Substitutions in a nanobody against a DUF3788 protein

The target was a DUF3788 domain-containing protein from Bacillota: MQEVFPTNQELNEMLGTEKYNVWVGICNLVENLYEMDILRKNTSWNNWKYEHKYRRGGKTLCTLYAKDNCFCIQIIFGKDERAKFENEQHTYSDEIQSIYNNSTTYHDGKWMYFEPVNSLLEDIQKLLHIKRLPNKK

The binder was a nanobody (VHH) that began as: EVQLVESGGGLVQPGGSLRLSCTASGMDGIVERAGWYRQAPGNQRELAATIDYDDDTYYADSVKGRFTISRDKNTVYLQMNSLKPEDTAVYYCHLALWYLGAGVEDYWGQGTQVTVSS

A model of the two together, with the target as the first chain:
């Protein structure tokens, strides 16, 4: 049997309550603003056990990765999205600006990863808005 | 410690096939992508193929349609078909791992020689 994505209780136990609340905050933010498919799998590739991806129409909005006591969010900016961010970069927190400037750019985009905290949720919403306009009331 | 062990290189005639393997161990970051690079004598190391965490693949134009990258667990494969003398090079396995607080780190295997000669 394939390993199943954890229940909410199991995820809470894995991450701890503080980090789990941030995870739920991000999921609520995305699901309240966007109508996306949710793709969940076990990533057998490395120690980051669980992947929770928001994707629609062949385009990924963001991905959450979880392991014991830790999770991160991945957001990938293509060329046009990087231009939009750079034009408004000064409106983001210093932390987001640092993450962007230190992230690696590949042929298929700039791959940003970071550990979210509650104080970054507004910036995360703005980052997602660069990738896709909200389409949910 | 991250370690990459390549195997599967060798001598083959033009038109032949080889399958390279790269087994990774000690990974403690998010594997962002894996790939195969190659370096012929006197040239810079160049990308041949990559596979990312989502299993999306990318191929250099010079190998597209002839090479196939794949993975199974912590092993990355490069199936090389219709080999040409110009494919002769040392092939290096590559991993890019992302670490919380440190960013992306690149890891390289020792290289495996592929020689295509009649």
């Amino acid at each position: 049997m394939q390993e199943v994505f954890p229940t909410n209780q199991e995820l809470n136990e894995m991450l701890g309550t503080e980090k789990y609340n941030v995870w739920v905050g991000i999921c609520n933010l995305v699901e309240n603003l966007y109508e996306m498919d949710i793709l969940r799998k076990n990533t057998s590739w490395n120690n980051w056990k669980y992947e929770h991806k928001y994707r629609r129409g062949g385009k990924t909005l963001c991905t959450l990765y979880a392991k014991d006591n830790c999770f991160c969010i991945q957001i990938i900016f293509g060329k046009d999205e990087r231009a939009k961010f750079e034009n408004e970069q000064h409106t983001y927190s210093d932390e987001i600006q640092s993450i962007y400037n230190n992230s690696t750019t590949y042929h298929d985009g700039k791959w940003m990863y970071f550990e979210p905290v509650n104080s970054l949720l507004e910036d995360i919403q703005k980052l997602l808005h660069i990738k896709r306009l909200p389409n949910k009331k | 410690e991250v370690q990459l062990v390549e195997s599967g290189g060798g001598l083959v005639q033009p038109g032949g096939s080889l399958r390279l393997s790269c087994t990774a161990s000690g990974m403690d970051g998010i594997v962002e992508r894996a790939g195969w690079y190659r370096q012929a004598p006197g040239n810079q190391r160049e990308l041949a193929a990559t596979i990312d965490y989502d299993d999306d693949t990318y191929y250099a134009d010079s190998v597209k349609g002839r090479f196939t990258i794949s993975r199974d667990k912590n092993t990355v494969y490069l199936q090389m078909n219709s080999l040409k003398p110009e494919d002769t090079a040392v092939y290096y396995c590559h991993l890019a791992l992302w670490y919380l607080g440190a960013g992306v780190e690149d890891y390289w295997g020792q290289g495996t020689q592929v020689t295509v000669s009649s």

The site on the target combined strands bearing Lys53, Tyr65, Lys67, Cys72, Trp111 and Tyr113 with loops bearing Trp45 to Trp48 and Tyr106 to Asp108. Numbering runs sequentially along each chain and follows no antibody scheme. Every structure and outcome here was computed, so each is a presumably sensible guess that nobody measured. The starting design, our first running best, could not be placed reliably on the target.

1. The first substitution was G29F, in CDR1, where Gly29 had no established contacts. The variant scored below the start. Its placement was also uncertain, leaving no structural explanation.

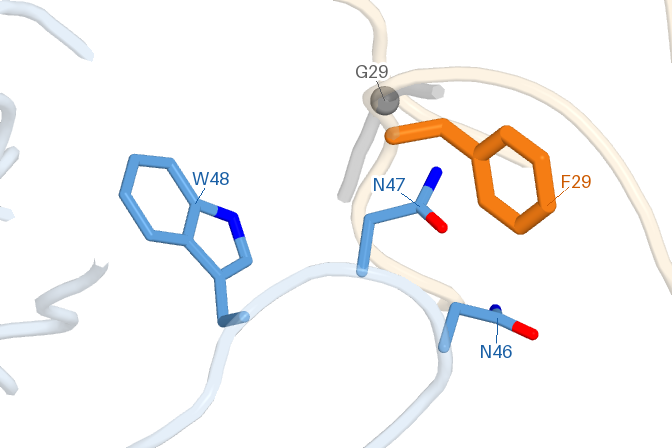
G29F is shown with the old residue in gray, the new side chain in orange, and target Asn46, Asn47 and Trp48 in blue. Here and below, any dashes link polar atoms that lie close in one sampled model; some don't hold up in repeat predictions, and the text doesn't count them.

2. R33L exchanged a positive CDR1 side chain, its partners unknown, for a hydrophobic one. The ranking stayed about level, and no dependable binding mode appeared. The start remained the running best.

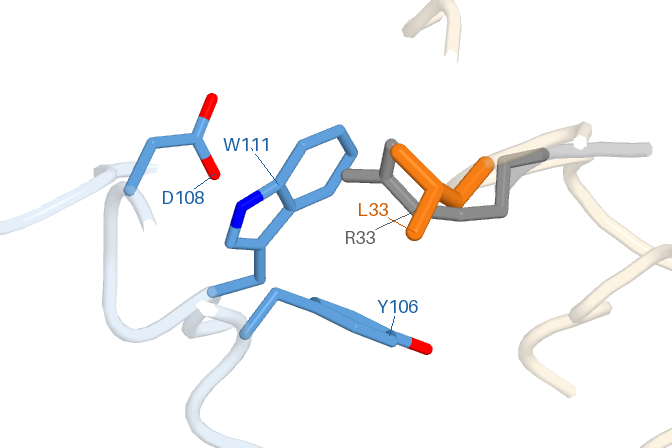
R33L is shown with target Tyr106, Asp108 and Trp111.

3. In CDR2, where contacts were likewise undefined, D52Y and Y53F were made together. The calculation disfavored the pair. With the complex still unresolved, neither could be singled out.

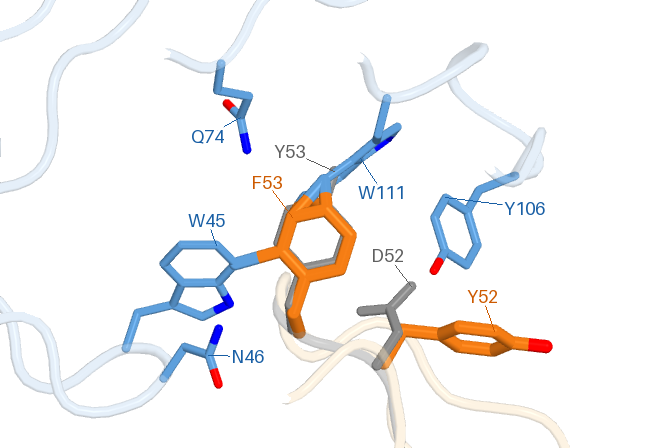
D52Y and Y53F appear near target Trp45, Tyr106 and Trp111, with the old binder laid onto the new pose.

4. G29L put a branched side chain in place of Gly29, which still had no assigned partner. This scored about the same as the start and was not kept. The nanobody's position remained unclear.

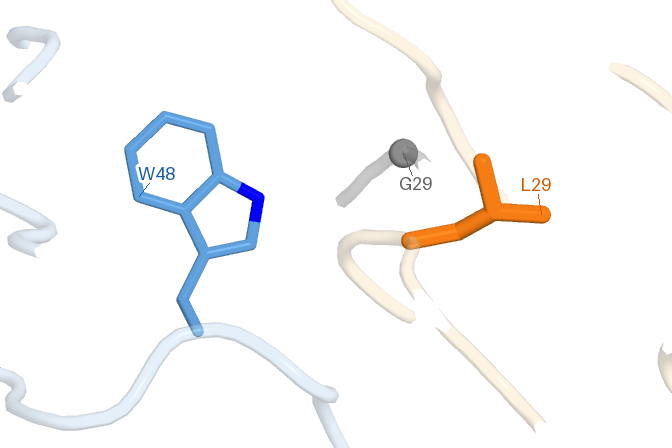
G29L is shown beside target Trp48.

5. E32D shortened an acidic CDR1 side chain, while Y99H changed a ring in CDR3; neither old residue had known contacts. The pair ranked higher and became the running best. Now the nanobody had a credible pose, with its Asp32 hydrogen-bonded to target Tyr106 and lying against Tyr106, Trp111 and Tyr113. Its His99 made no lasting contact. The shorter acid may have fitted better among these rings, although the trial did not separate the two substitutions.

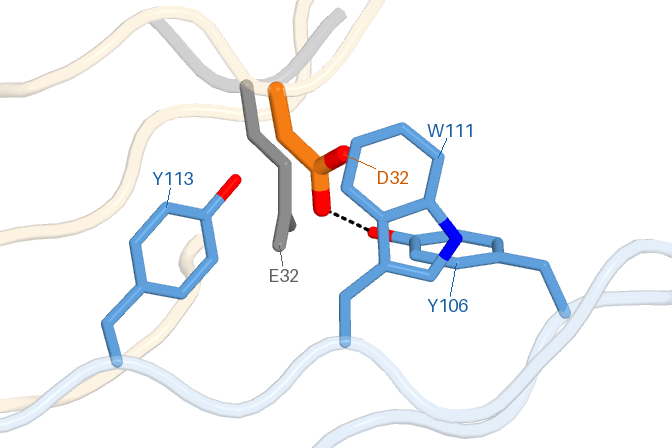
E32D is shown among target Tyr106, Trp111 and Tyr113.

6. I30V trimmed a carbon from Ile30, a CDR1 residue nestled against target Trp48, Tyr65 and Tyr113. The score hardly moved, and isoleucine stayed. Valine reached the same rings, suggesting that this aromatic patch tolerated a slightly smaller hydrophobic group.

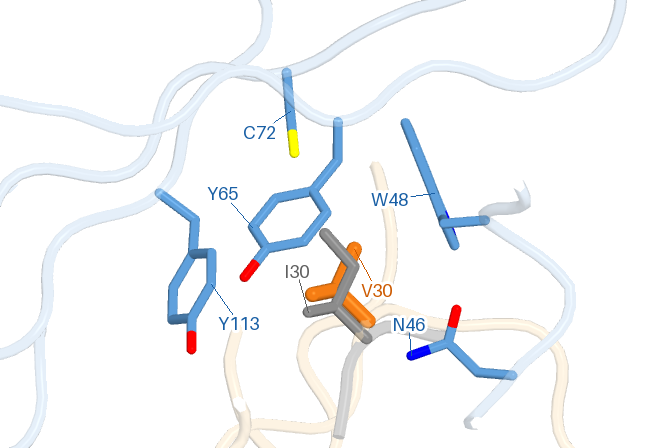
I30V is shown with target Trp48, Tyr65, Cys72 and Tyr113.

7. M27Y came with W98L. In CDR1, Met27 had grazed target Trp45 and Asn47; in CDR3, Trp98 had rested on target Trp48, Cys72 and Tyr113. The variant was inferior by the score and lost its defined placement. Removing the broad tryptophan ring was a plausible cause, but the new tyrosine may have contributed.

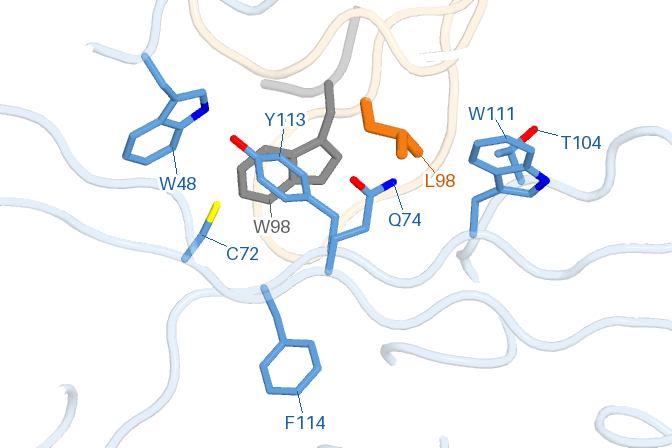
W98L is shown with target residues including Trp48, Cys72 and Tyr113.

8. D54I removed a CDR2 acid that formed salt bridges with target Lys53 and Arg55, while also lying near the target's negative Glu51. It ranked lower than the running best. No reliable pose remained, perhaps because those attractions had outweighed the repulsion.

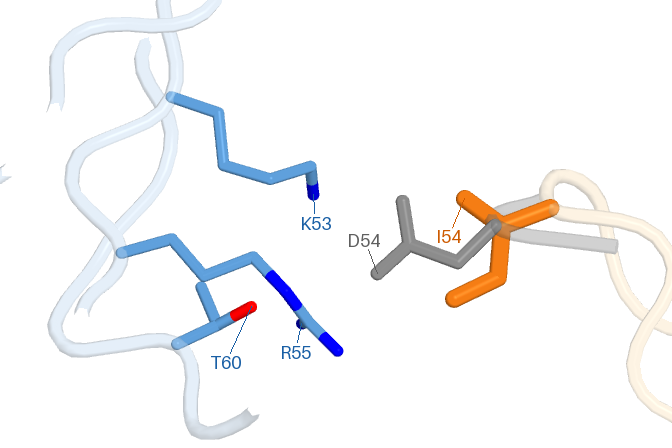
D54I is shown with target Lys53, Arg55 and Thr60.

9. D52S removed another CDR2 acid, which lay against target Trp111 and close to the negative Asp108. This design scored far above the running best and replaced it. Serine kept the Trp111 contact without the charge, so relief of repulsion was the likely reason. The gain came even though binder Asp56 now approached target Asp108 and binder Asp32 left Trp111.

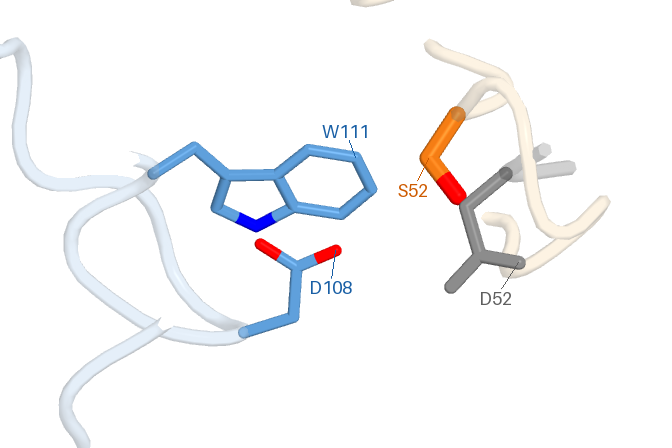
D52S is shown beside target Asp108 and Trp111.

10. D28E and L95Y followed. Asp28, in CDR1, had only brushed target Asn47 and Lys67, and Leu95, in CDR3, had no consistent partner. The pair was disfavored by the calculation. Glu28 retained just a faint touch on target Asn47, while Tyr95 met target Trp45. These contacts did not clearly explain the decline.

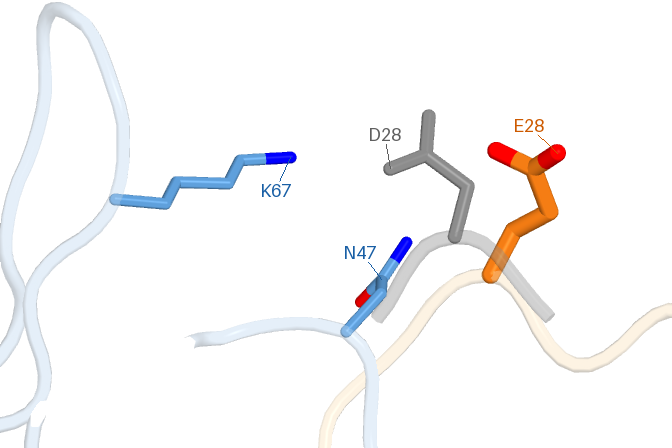
D28E is shown with target Asn47 and Lys67.

11. D28L, made alone, replaced that same aspartate at the fringe of target Asn47 and Lys67. It ranked far lower, and the pose became uncertain. Such light contacts hardly accounted for the size of the loss; aspartate may have supplied both a useful charge near the lysine and a suitable loop shape.

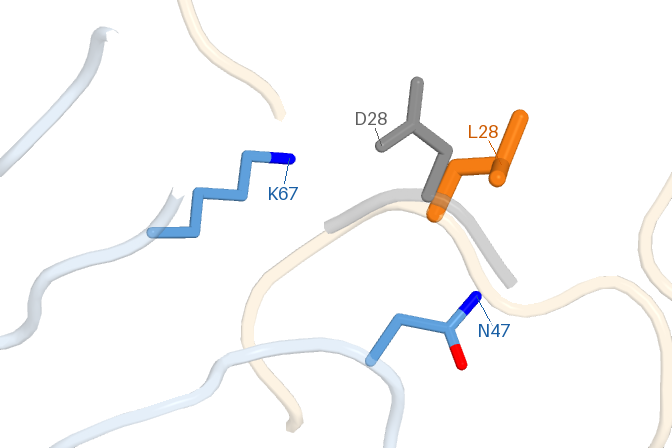
D28L is shown with target Asn47 and Lys67.

12. G29L returned, together with Y58V. The backbone of binder Gly29 now hydrogen-bonded to target Asn46, and Tyr58, in CDR2, leaned on target His107. The variant scored far below the running best and could not be positioned confidently. Leucine may have disturbed the loop, or valine may have lost the ring contact. The neutral result for G29L earlier came from a design with no settled interface, so it could not decide the matter.

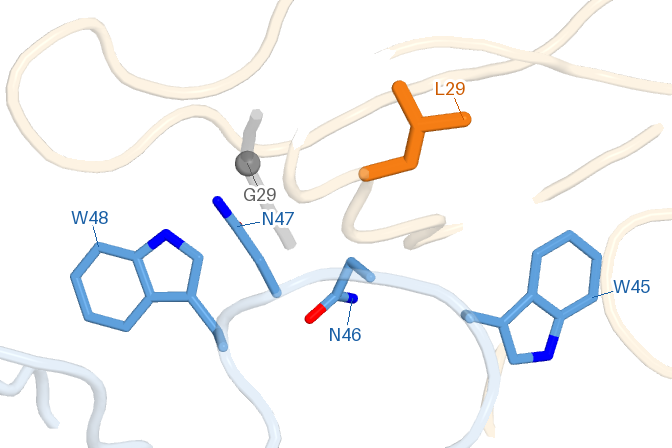
G29L appears near target Trp45, Asn46, Asn47 and Trp48, with the variant laid onto the earlier design's pose.

13. I30K put a charge where binder Ile30 met target Trp48, Tyr65 and Tyr113. The result ranked lower. Lysine kept those partners; elsewhere, binder Tyr53 gained contacts with target Tyr65 and Trp111, binder Trp98 reached target Phe114, and binder Ser52 left Trp111. The cost of shielding a charge from water probably outweighed the additions.

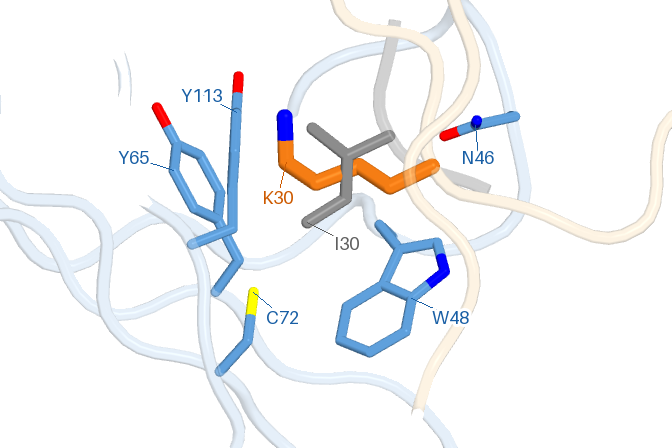
I30K is shown among target Trp48, Tyr65, Cys72 and Tyr113.

14. S52Y enlarged the binder serine that touched target Trp111. The calculation strongly disfavored it. Tyrosine hydrogen-bonded to target His107 and Asp108 and still touched Trp111, but binder Asp32 lost its hydrogen bond to target Tyr106. Despite the added contacts, the bulky ring seemed to shift the surrounding interface out of its preferred arrangement.

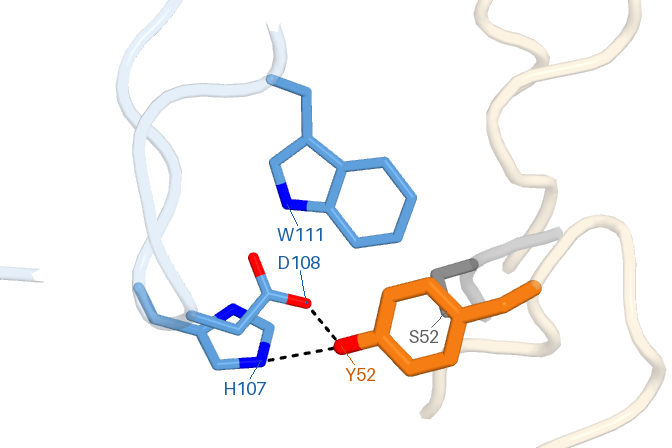
S52Y is shown with target His107, Asp108 and Trp111.

15. I30G removed the binder side chain facing target Trp48, Tyr65 and Tyr113 altogether. By the score it was far inferior, and no trustworthy pose survived. Taken with valine and lysine, glycine suggested that this patch needed filling with something nonpolar.

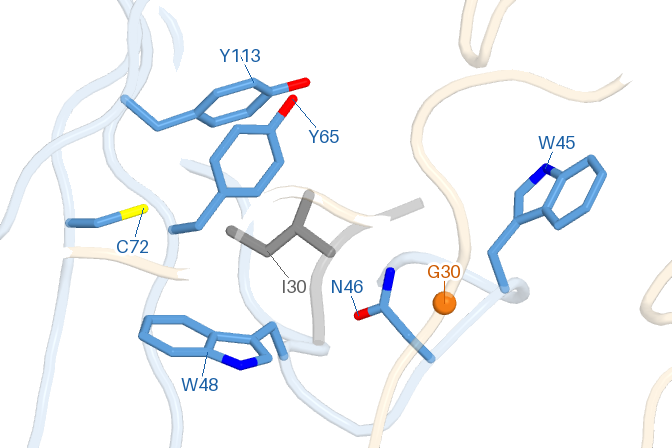
I30G appears near target Trp48, Tyr65 and Tyr113, with the variant laid onto the earlier design's pose.

16. D54F replaced binder Asp54, by now only lightly touching target Lys53 and Trp111. It scored far below the running best. Phenylalanine settled against Trp111, while binder Asp32 lost its packing against target Tyr113. As with isoleucine, a hydrophobic group apparently could not replace an acid near that lysine.

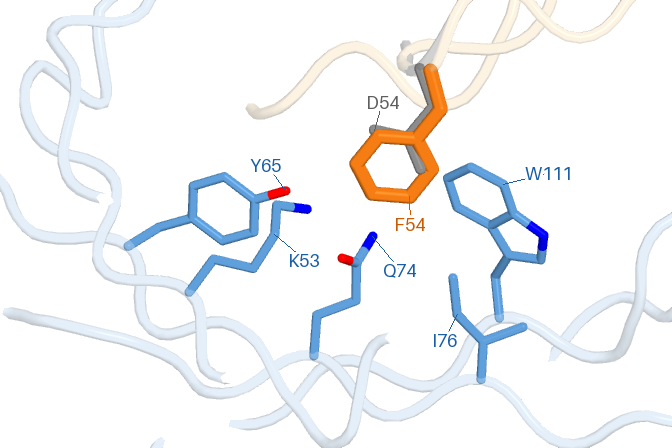
D54F is shown with target residues including Lys53, Tyr65 and Trp111.

17. A34M lengthened a CDR1 alanine that sat against target Trp45. The calculation favored it, making it the running best. Methionine itself held no steady contact with the target, but in the binder's framework Lys73 and Asn74 now met Trp45, and Arg71 no longer did. The benefit was probably indirect, through a change in how the nanobody accommodated that tryptophan.

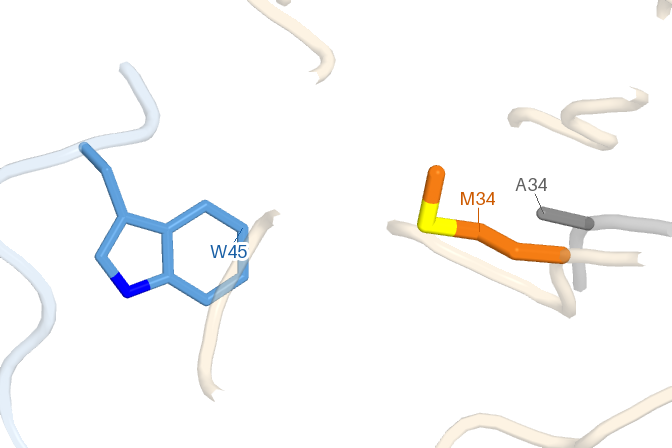
A34M is shown with target Trp45.

18. D32L replaced the binder aspartate that hydrogen-bonded to target Tyr106 and Tyr113 and lay against the latter. The variant ranked far lower, with no dependable placement. Leucine is similar in shape but its side chain cannot accept hydrogen bonds, which pointed to the tyrosine hydroxyls as important partners.

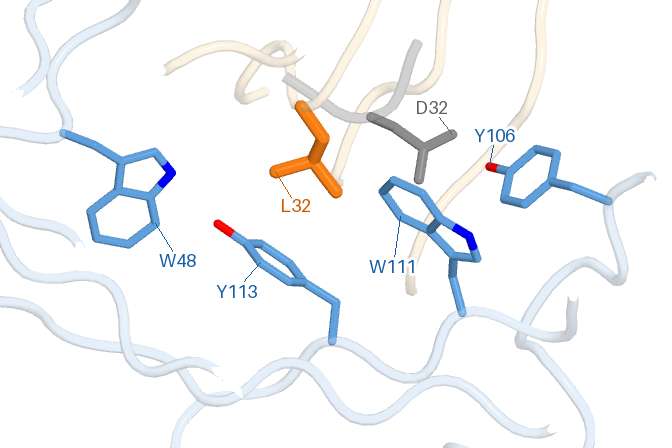
D32L is shown among target Trp48, Tyr106, Trp111 and Tyr113.

The overall best design came from trial 17 and carried E32D, A34M, D52S and Y99H. It ranked far higher than the start and had a confidently predicted interface. Its sequence was: EVQLVESGGGLVQPGGSLRLSCTASGMDGIVDRMGWYRQAPGNQRELAATISYDDDTYYADSVKGRFTISRDKNTVYLQMNSLKPEDTAVYYCHLALWHLGAGVEDYWGQGTQVTVSS

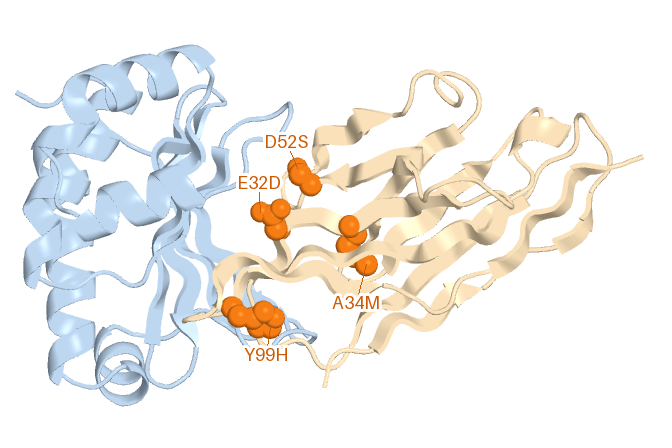
The final complex is shown with the target in pale blue, the binder in pale orange, and the side chains changed by E32D, A34M, D52S and Y99H as orange spheres.

So what did this target want from a binder? In CDR1, the predictions favored isoleucine or valine at position 30, against target Trp48, Tyr65 and Tyr113, and aspartate at 32, bonding to target Tyr106 and Tyr113. They favored aspartates at binder positions 28 and 54, which in the final model formed salt bridges with target Lys67 and Lys53, respectively. At 52, beside target Asp108 and Trp111, they preferred a small, neutral serine, and at 34 methionine over alanine. Binder Gly29, Tyr58 and Trp98 also looked worth keeping, although that evidence came mostly from paired substitutions, and the contribution of His99 was never isolated.

The predictions argued against a positive charge or a gap at 30, an acid or a large ring at 52, and hydrophobic replacements at 28, 32 or 54. Matching each side chain's size and charge to its surroundings counted for more than adding contacts.